The target is an archaeal DUF192 domain-containing protein.

Target sequence: MAMIQNITKKKHLIKNVKYCNSFISKSLGAMFKRRVDKAYVFPLDFESKYAATIHMMFVFTPLVVLWLNSERVVIDKVLAKPWHVYAPSEPARWVIELPPKHVDHVEIGDYLEFL

Starting minibinder sequence: ETYTIEIKIELESLSLLEDIDDETLKEITEKELKALGAEEVEVEVSVEGGKDIIEIKAIFSDEEAFESLSKVALAGAEDEDEDLRVNIELKVNN

Predicted complex (target, then binder):
Amino acid sequence: MAMIQNITKKKHLIKNVKYCNSFISKSLGAMFKRRVDKAYVFPLDFESKYAATIHMMFVFTPLVVLWLNSERVVIDKVLAKPWHVYAPSEPARWVIELPPKHVDHVEIGDYLEFL
Amino acid sequence: ETYTIEIKIELESLSLLEDIDDETLKEITEKELKALGAEEVEVEVSVEGGKDIIEIKAIFSDEEAFESLSKVALAGAEDEDEDLRVNIELKVNN
């Protein structure tokens, strides 16, 4: 089972992880959910702001959204609201969606492991 | 041939949608469904009996795009939830 670890803070974040390897599933990971207990990891083909934009369409719960660069360092974080659109401040290679309870468990600059 | 997905969402709690107006919700939904391959998108937002009702109709000519969205939507709608109900209808038109 895959897991997400915050190496910088020496903490295990979450063990229930779904890897969403297609572009279609990137925007629809938590589709029709009022409650989320897993993380969603979205790899991108290259660092991008445009491809890393998320749309929270069909999501009915807030999610912690992290953008990571190619080195798996967090470059941006938001507590994303249902039906709002968010793009990272810098190009990202990974997007990670987490349950909202993790909003204070990760900071910009943290290094994560999830491969 | 064209393919239609109709989605009806009933949400008991209005607080989840208070931060977004109907026009913005419609614009985002139309834009994103078209980016997923829909040729026509209709979105209606209403309130009935204290529930928010969102009704979406999306028409595709691209069968692969239709099947991809339909699969994810059906999987997402499998969970039972007291304050969120989702009904999905799939149609093949010609």

All structures and outcomes described here are computational predictions, and none has been measured.

The first mutant is I28L+L84A. Binder Ile28 rests on target Trp83 and Val85, and binder Leu84 on target Phe32, Arg34 and Phe60. Its predicted classification is strongly affinity-reducing. No reliable bound arrangement emerges, so new contacts cannot be assigned. Alanine may leave a cavity beside the two phenylalanines, but the edits are not tested separately. The starting design is retained.

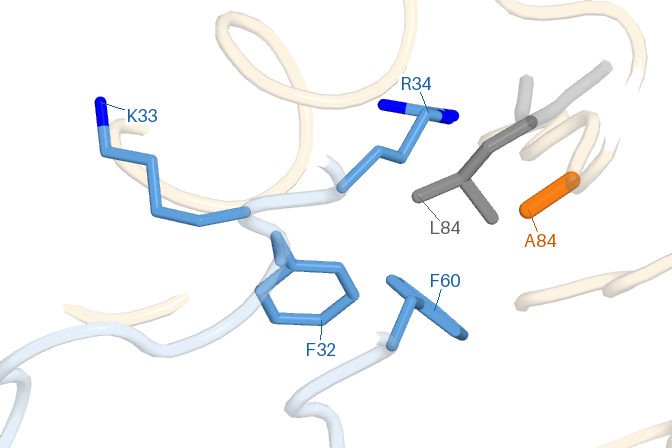
L84A beside target Phe32, Lys33, Arg34 and Phe60, with the old side chain gray, the new one orange and target residues blue. Each close-up shows one of several predicted models, with close polar atoms joined by dashes; only those that persist from model to model count as bonds in the text.

In L25I+E80A, binder Leu25 in the first helix contacts target Trp83, while Glu80 in a loop has no steady partner. The variant is a keeper, predicted to bind the target better. Ile25 still meets Trp83, Ala80 reaches target Phe32, and binder Leu17 and Ile54 pick up target Phe60, although a few other contacts lapse. A small nonpolar residue plausibly suits the edge of Phe32 better than a carboxylate, but either edit could be responsible. Both are carried forward.

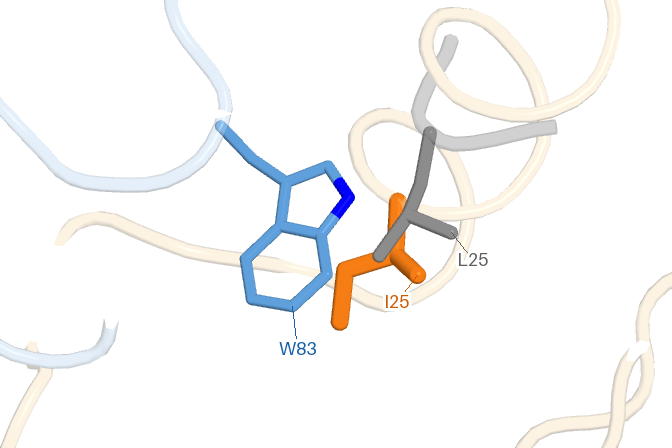
L25I beside target Trp83.

I20L+I28K alters binder Ile20, which now touches target Pro82 and Trp83, and Ile28, which now touches Trp83. With these edits, the binder is predicted to hold the target more tightly. Leu20 keeps only Trp83, while Lys28 lies against Trp83 and His84. Binder Glu12 and Ser13 also gain backbone hydrogen bonds to target Arg34, which loses its salt bridge to binder Asp83. Lysine may cover the rings with its aliphatic stem while leaving its charge in water, though its contribution is not isolated. This becomes the best design so far.

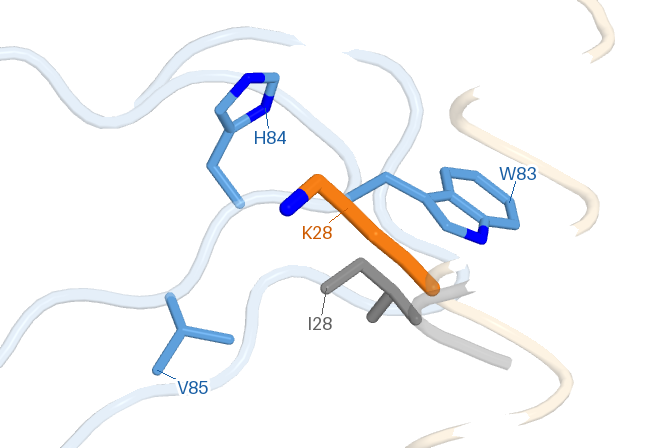
I28K beside target Trp83, His84 and Val85.

S15Y replaces a binder loop serine that makes no steady target contact. As a variant of the best design so far, it is predicted to be about equally effective. Tyr15 also finds no lasting partner, which probably explains why the added ring brings nothing. Serine stays.

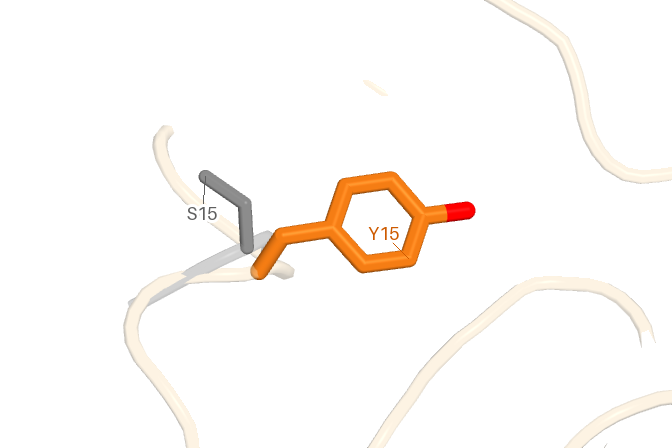
S15Y, with no target residue near enough to draw.

S15Y+L17P pairs that edit with replacement of binder Leu17, which spans target Phe60 and Pro82 from the same loop. For this variant, the modelled interface binds worse. Tyr15 now touches target Arg34, but Pro17 keeps only Pro82, and binder Glu12 and Ser13 lose their backbone bonds to Arg34. Since S15Y alone is neutral, proline is the likelier cause, being shorter than leucine and restricting the loop backbone. Neither edit is kept.

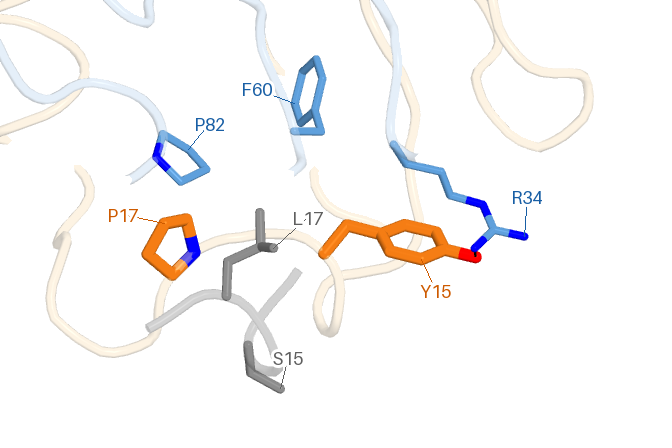
L17P and S15Y with target Arg34, Phe60 and Pro82.

G76A adds a methyl group in the binder's second helix, where Gly76 only grazes target Leu28, Met31 and Phe32. The predicted call is weaker binding. Ala76 contacts Met31 and Phe32, but binder Val72 loses Met31 and Glu12 loses its bond to target Arg34. Although alanine generally stabilizes helices, glycine may let this one sit closer to the target, and it is retained.

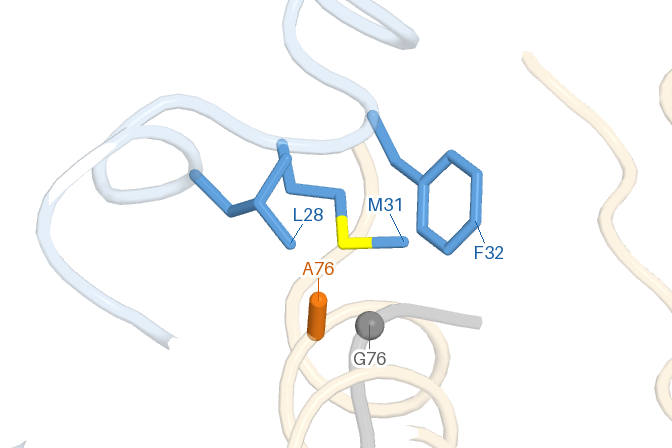
G76A beside target Leu28, Met31 and Phe32.

E12R+A75S changes binder Glu12, with its backbone hydrogen bond to target Arg34, and Ala75, which rests on target Leu28. The mutant is classified as affinity-reducing in the prediction. Arg12 preserves the backbone bond, whereas Ser75 has no steady contact. Loss of the nonpolar contact with Leu28 may be responsible, as may a new positive charge near Arg34. Both edits are discarded.

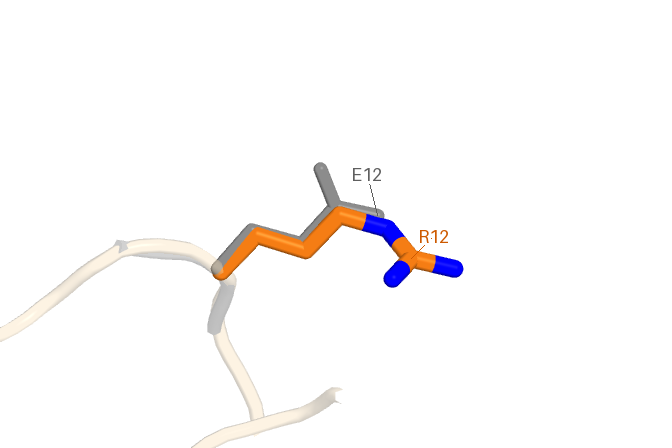
E12R, with no target residue near enough to draw.

S15Y+D79E changes the uncontacted Ser15 and binder Asp79, which holds target Lys33 through a salt bridge and a backbone hydrogen bond. The variant brings no appreciable gain or loss in predicted binding. Tyr15 has no steady partner, and Glu79 keeps the backbone bond but not the salt bridge. That ion pair thus appears dispensable, perhaps because water competes for the charges. The edits are not adopted.

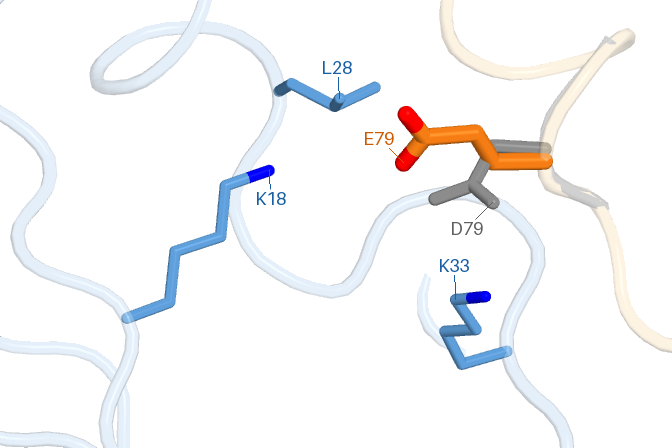
D79E with target Lys18, Leu28 and Lys33.

E32L+D79E again replaces Asp79, along with binder Glu32, a first-helix residue that hydrogen-bonds to target His55 and leans on His55 and Met57. With both edits in place, the binder is expected to bind much as before. Leu32 keeps only Met57, while Glu79 retains the backbone bond to Lys33 and forms a salt bridge with target Lys18 instead. Nonpolar contact with methionine, or the new ion pair, may offset the loss of His55. The best design so far is unchanged.

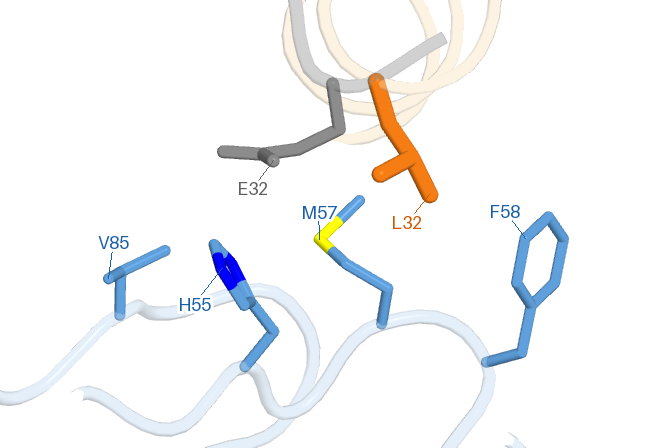
E32L with target His55, Met57, Phe58 and Val85.

In E18K+V72S, binder Glu18 only brushes target Lys81, and Val72 in the second helix sits against target Ser27 and Met31. Relative to the best design so far, this is a weaker predicted binder. The new Lys18 has no steady contact, Ser72 merely skims the target around Ile24 and Met31, and binder Ala75 loses target Leu28. Reduced nonpolar packing and repulsion from Lys81 are both possible causes. The mutant is dropped.

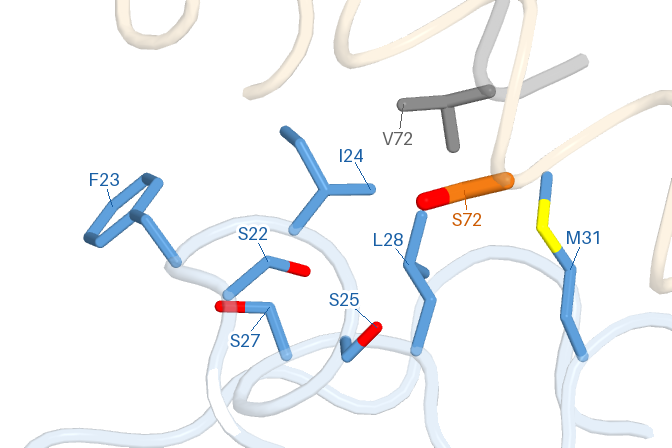
V72S with target Ser22, Phe23, Ile24, Ser25, Ser27, Leu28 and Met31.

K28F puts an aromatic ring where binder Lys28 contacts target Trp83 and His84. The resulting interface is predicted to bind worse. Phe28 keeps both partners and adds target Met57 and Val85, but binder Thr29 loses Met57 and Asp19 loses its packing against target Lys81. The rigid ring may displace its neighbors, so broader contact at one position need not improve the whole. Lysine stays.

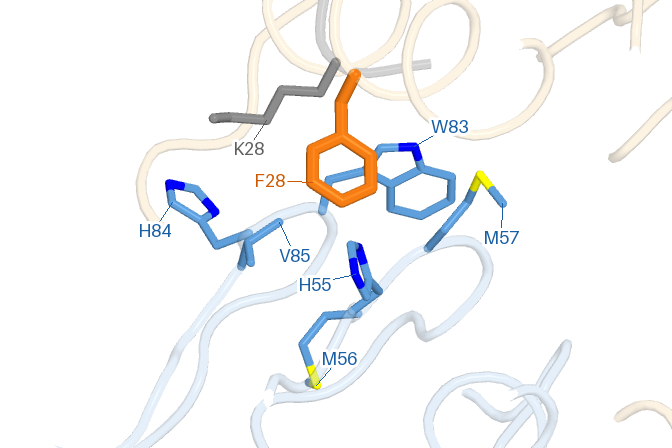
K28F with target His55, Met56, Met57, Trp83, His84 and Val85.

L84I changes the branching of binder Leu84, now in contact with target Phe32, Lys33 and Phe60. The computed call is stronger binding. Ile84 keeps these partners and adds target Arg34. Because size and hydrophobicity are essentially unchanged, the gain probably reflects a better shape match. The edit joins the best design so far.

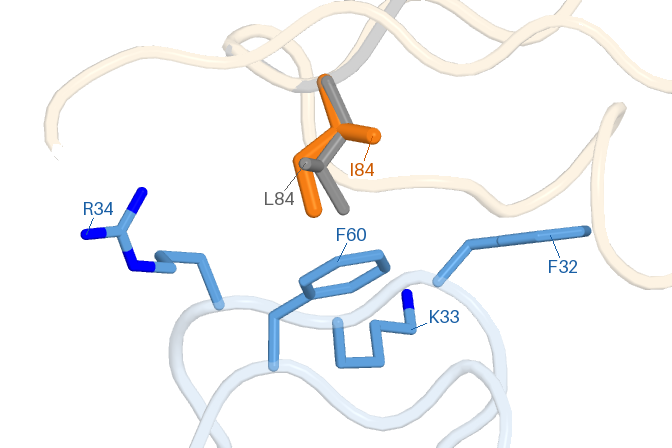
L84I beside target Phe32, Lys33, Arg34 and Phe60.

V72S alone replaces the binder valine lying against target Ser27 and Met31. Its predicted classification is affinity-reducing. Ser72 scarcely reaches Met31, while binder Ala75 loses target Leu28 and Ala80 loses target Phe32. Valine's nonpolar bulk appears to seat the second helix, and its removal could also account for the E18K+V72S result. Valine is retained.

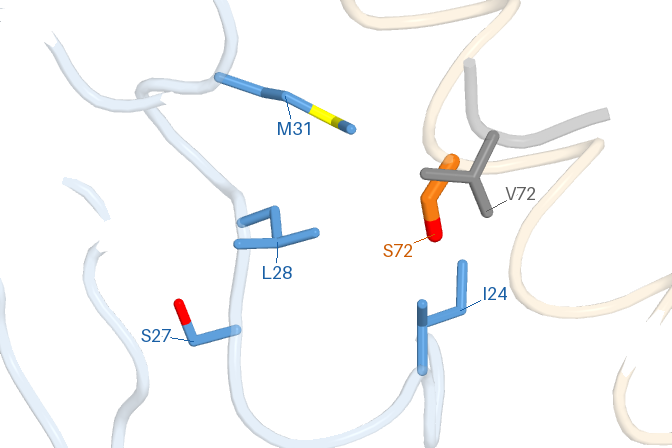
V72S with target Ile24, Ser27, Leu28 and Met31.

T29F replaces binder Thr29, which touches target Met57 and hydrogen-bonds to Trp83 from the first helix. The variant is a drop, predicted to bind far worse. Phe29 contacts target Met57, Phe58 and Trp83 but cannot make the hydrogen bond. Binder Leu17 also loses target Phe60, and the salt bridge from binder Asp19 to target Lys81 breaks. The ring probably both removes a polar anchor and pries the adjacent loop away.

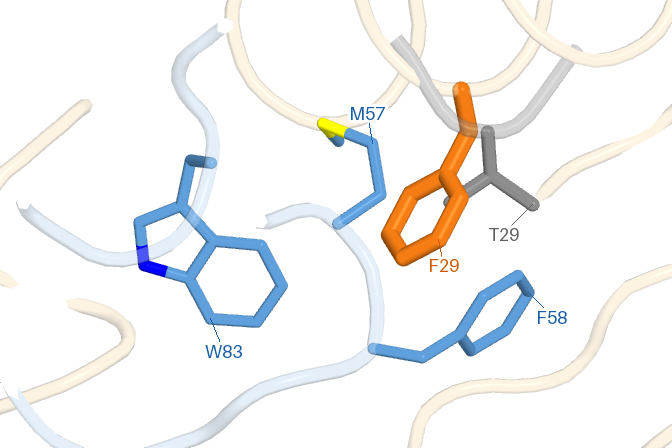
T29F beside target Met57, Phe58 and Trp83.

I9V+L11V shortens two residues in the binder's first strand: Ile9, which contacts target Phe32, Phe58 and Phe60, and Leu11, which contacts Phe60. Once shortened, the binder is predicted to hold the target more loosely. Val9 no longer reaches Phe32, while Val11 still meets Phe60. The smaller side chains likely underfill this aromatic patch, although their separate effects are unknown. Neither is adopted.

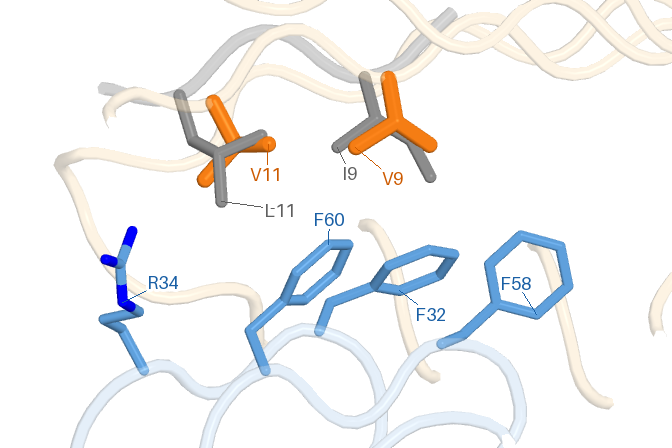
I9V and L11V with target Phe32, Arg34, Phe58 and Phe60.

I9V+I84L shortens the same Ile9 and reverts binder Ile84, which contacts target Phe32, Lys33, Arg34 and Phe60. As a variant of the best design so far, it is expected to be a weaker binder. Val9 this time loses Phe58, while Leu84 keeps the same partners as isoleucine. The result agrees with the earlier preference for Ile84, so it cannot be assigned to Val9 alone. The mutant is discarded.

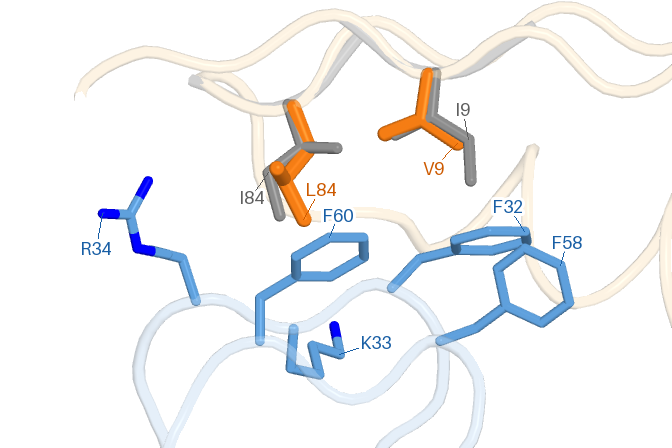
I84L and I9V with target Phe32, Lys33, Arg34, Phe58 and Phe60.

The best design overall carries I20L+L25I+I28K+E80A+L84I. It has a confidently modelled interface and is predicted to bind far better than the starting design.

Final minibinder sequence: ETYTIEIKIELESLSLLEDLDDETIKEKTEKELKALGAEEVEVEVSVEGGKDIIEIKAIFSDEEAFESLSKVALAGAEDADEDIRVNIELKVNN

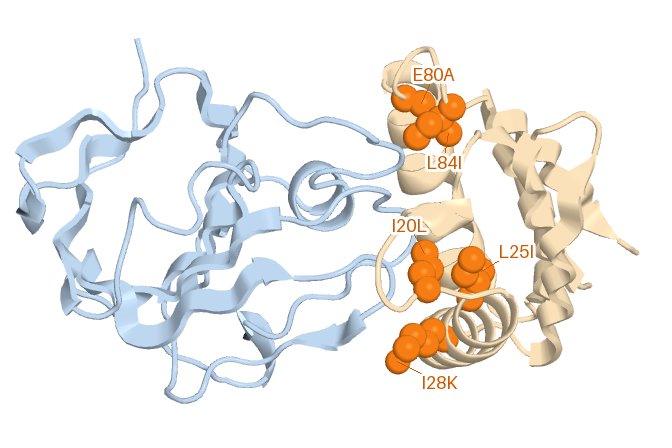
The final complex, with the target pale blue, the binder pale orange and side chains that differ from the start as orange spheres.

The predictions favor a binder that covers target Phe32, Phe58 and Phe60 with well-fitted aliphatic side chains: isoleucine at binder positions 9 and 84 and leucine at 11 and 17, with Ala80 at the edge. Around target Trp83, they favor a small hydrogen-bonding threonine at binder position 29, accompanied by Leu20, Ile25 and Lys28, whose individual contributions remain unresolved. Against the target's Ser27 to Met31 stretch, the preferred binder surface is compact and nonpolar, formed by Val72, Ala75 and Gly76.

Binder backbone hydrogen bonds to target Arg34 and the salt bridge from binder Asp19 to target Lys81 complete the favored interface, while binder positions 15, 32 and 79 tolerate the edits tried. The predictions argue against phenylalanine at binder position 28 and especially 29, serine at 72 and even a methyl group at 76. With less certainty, they also disfavor proline at 17 and shorter side chains against the target's phenylalanines.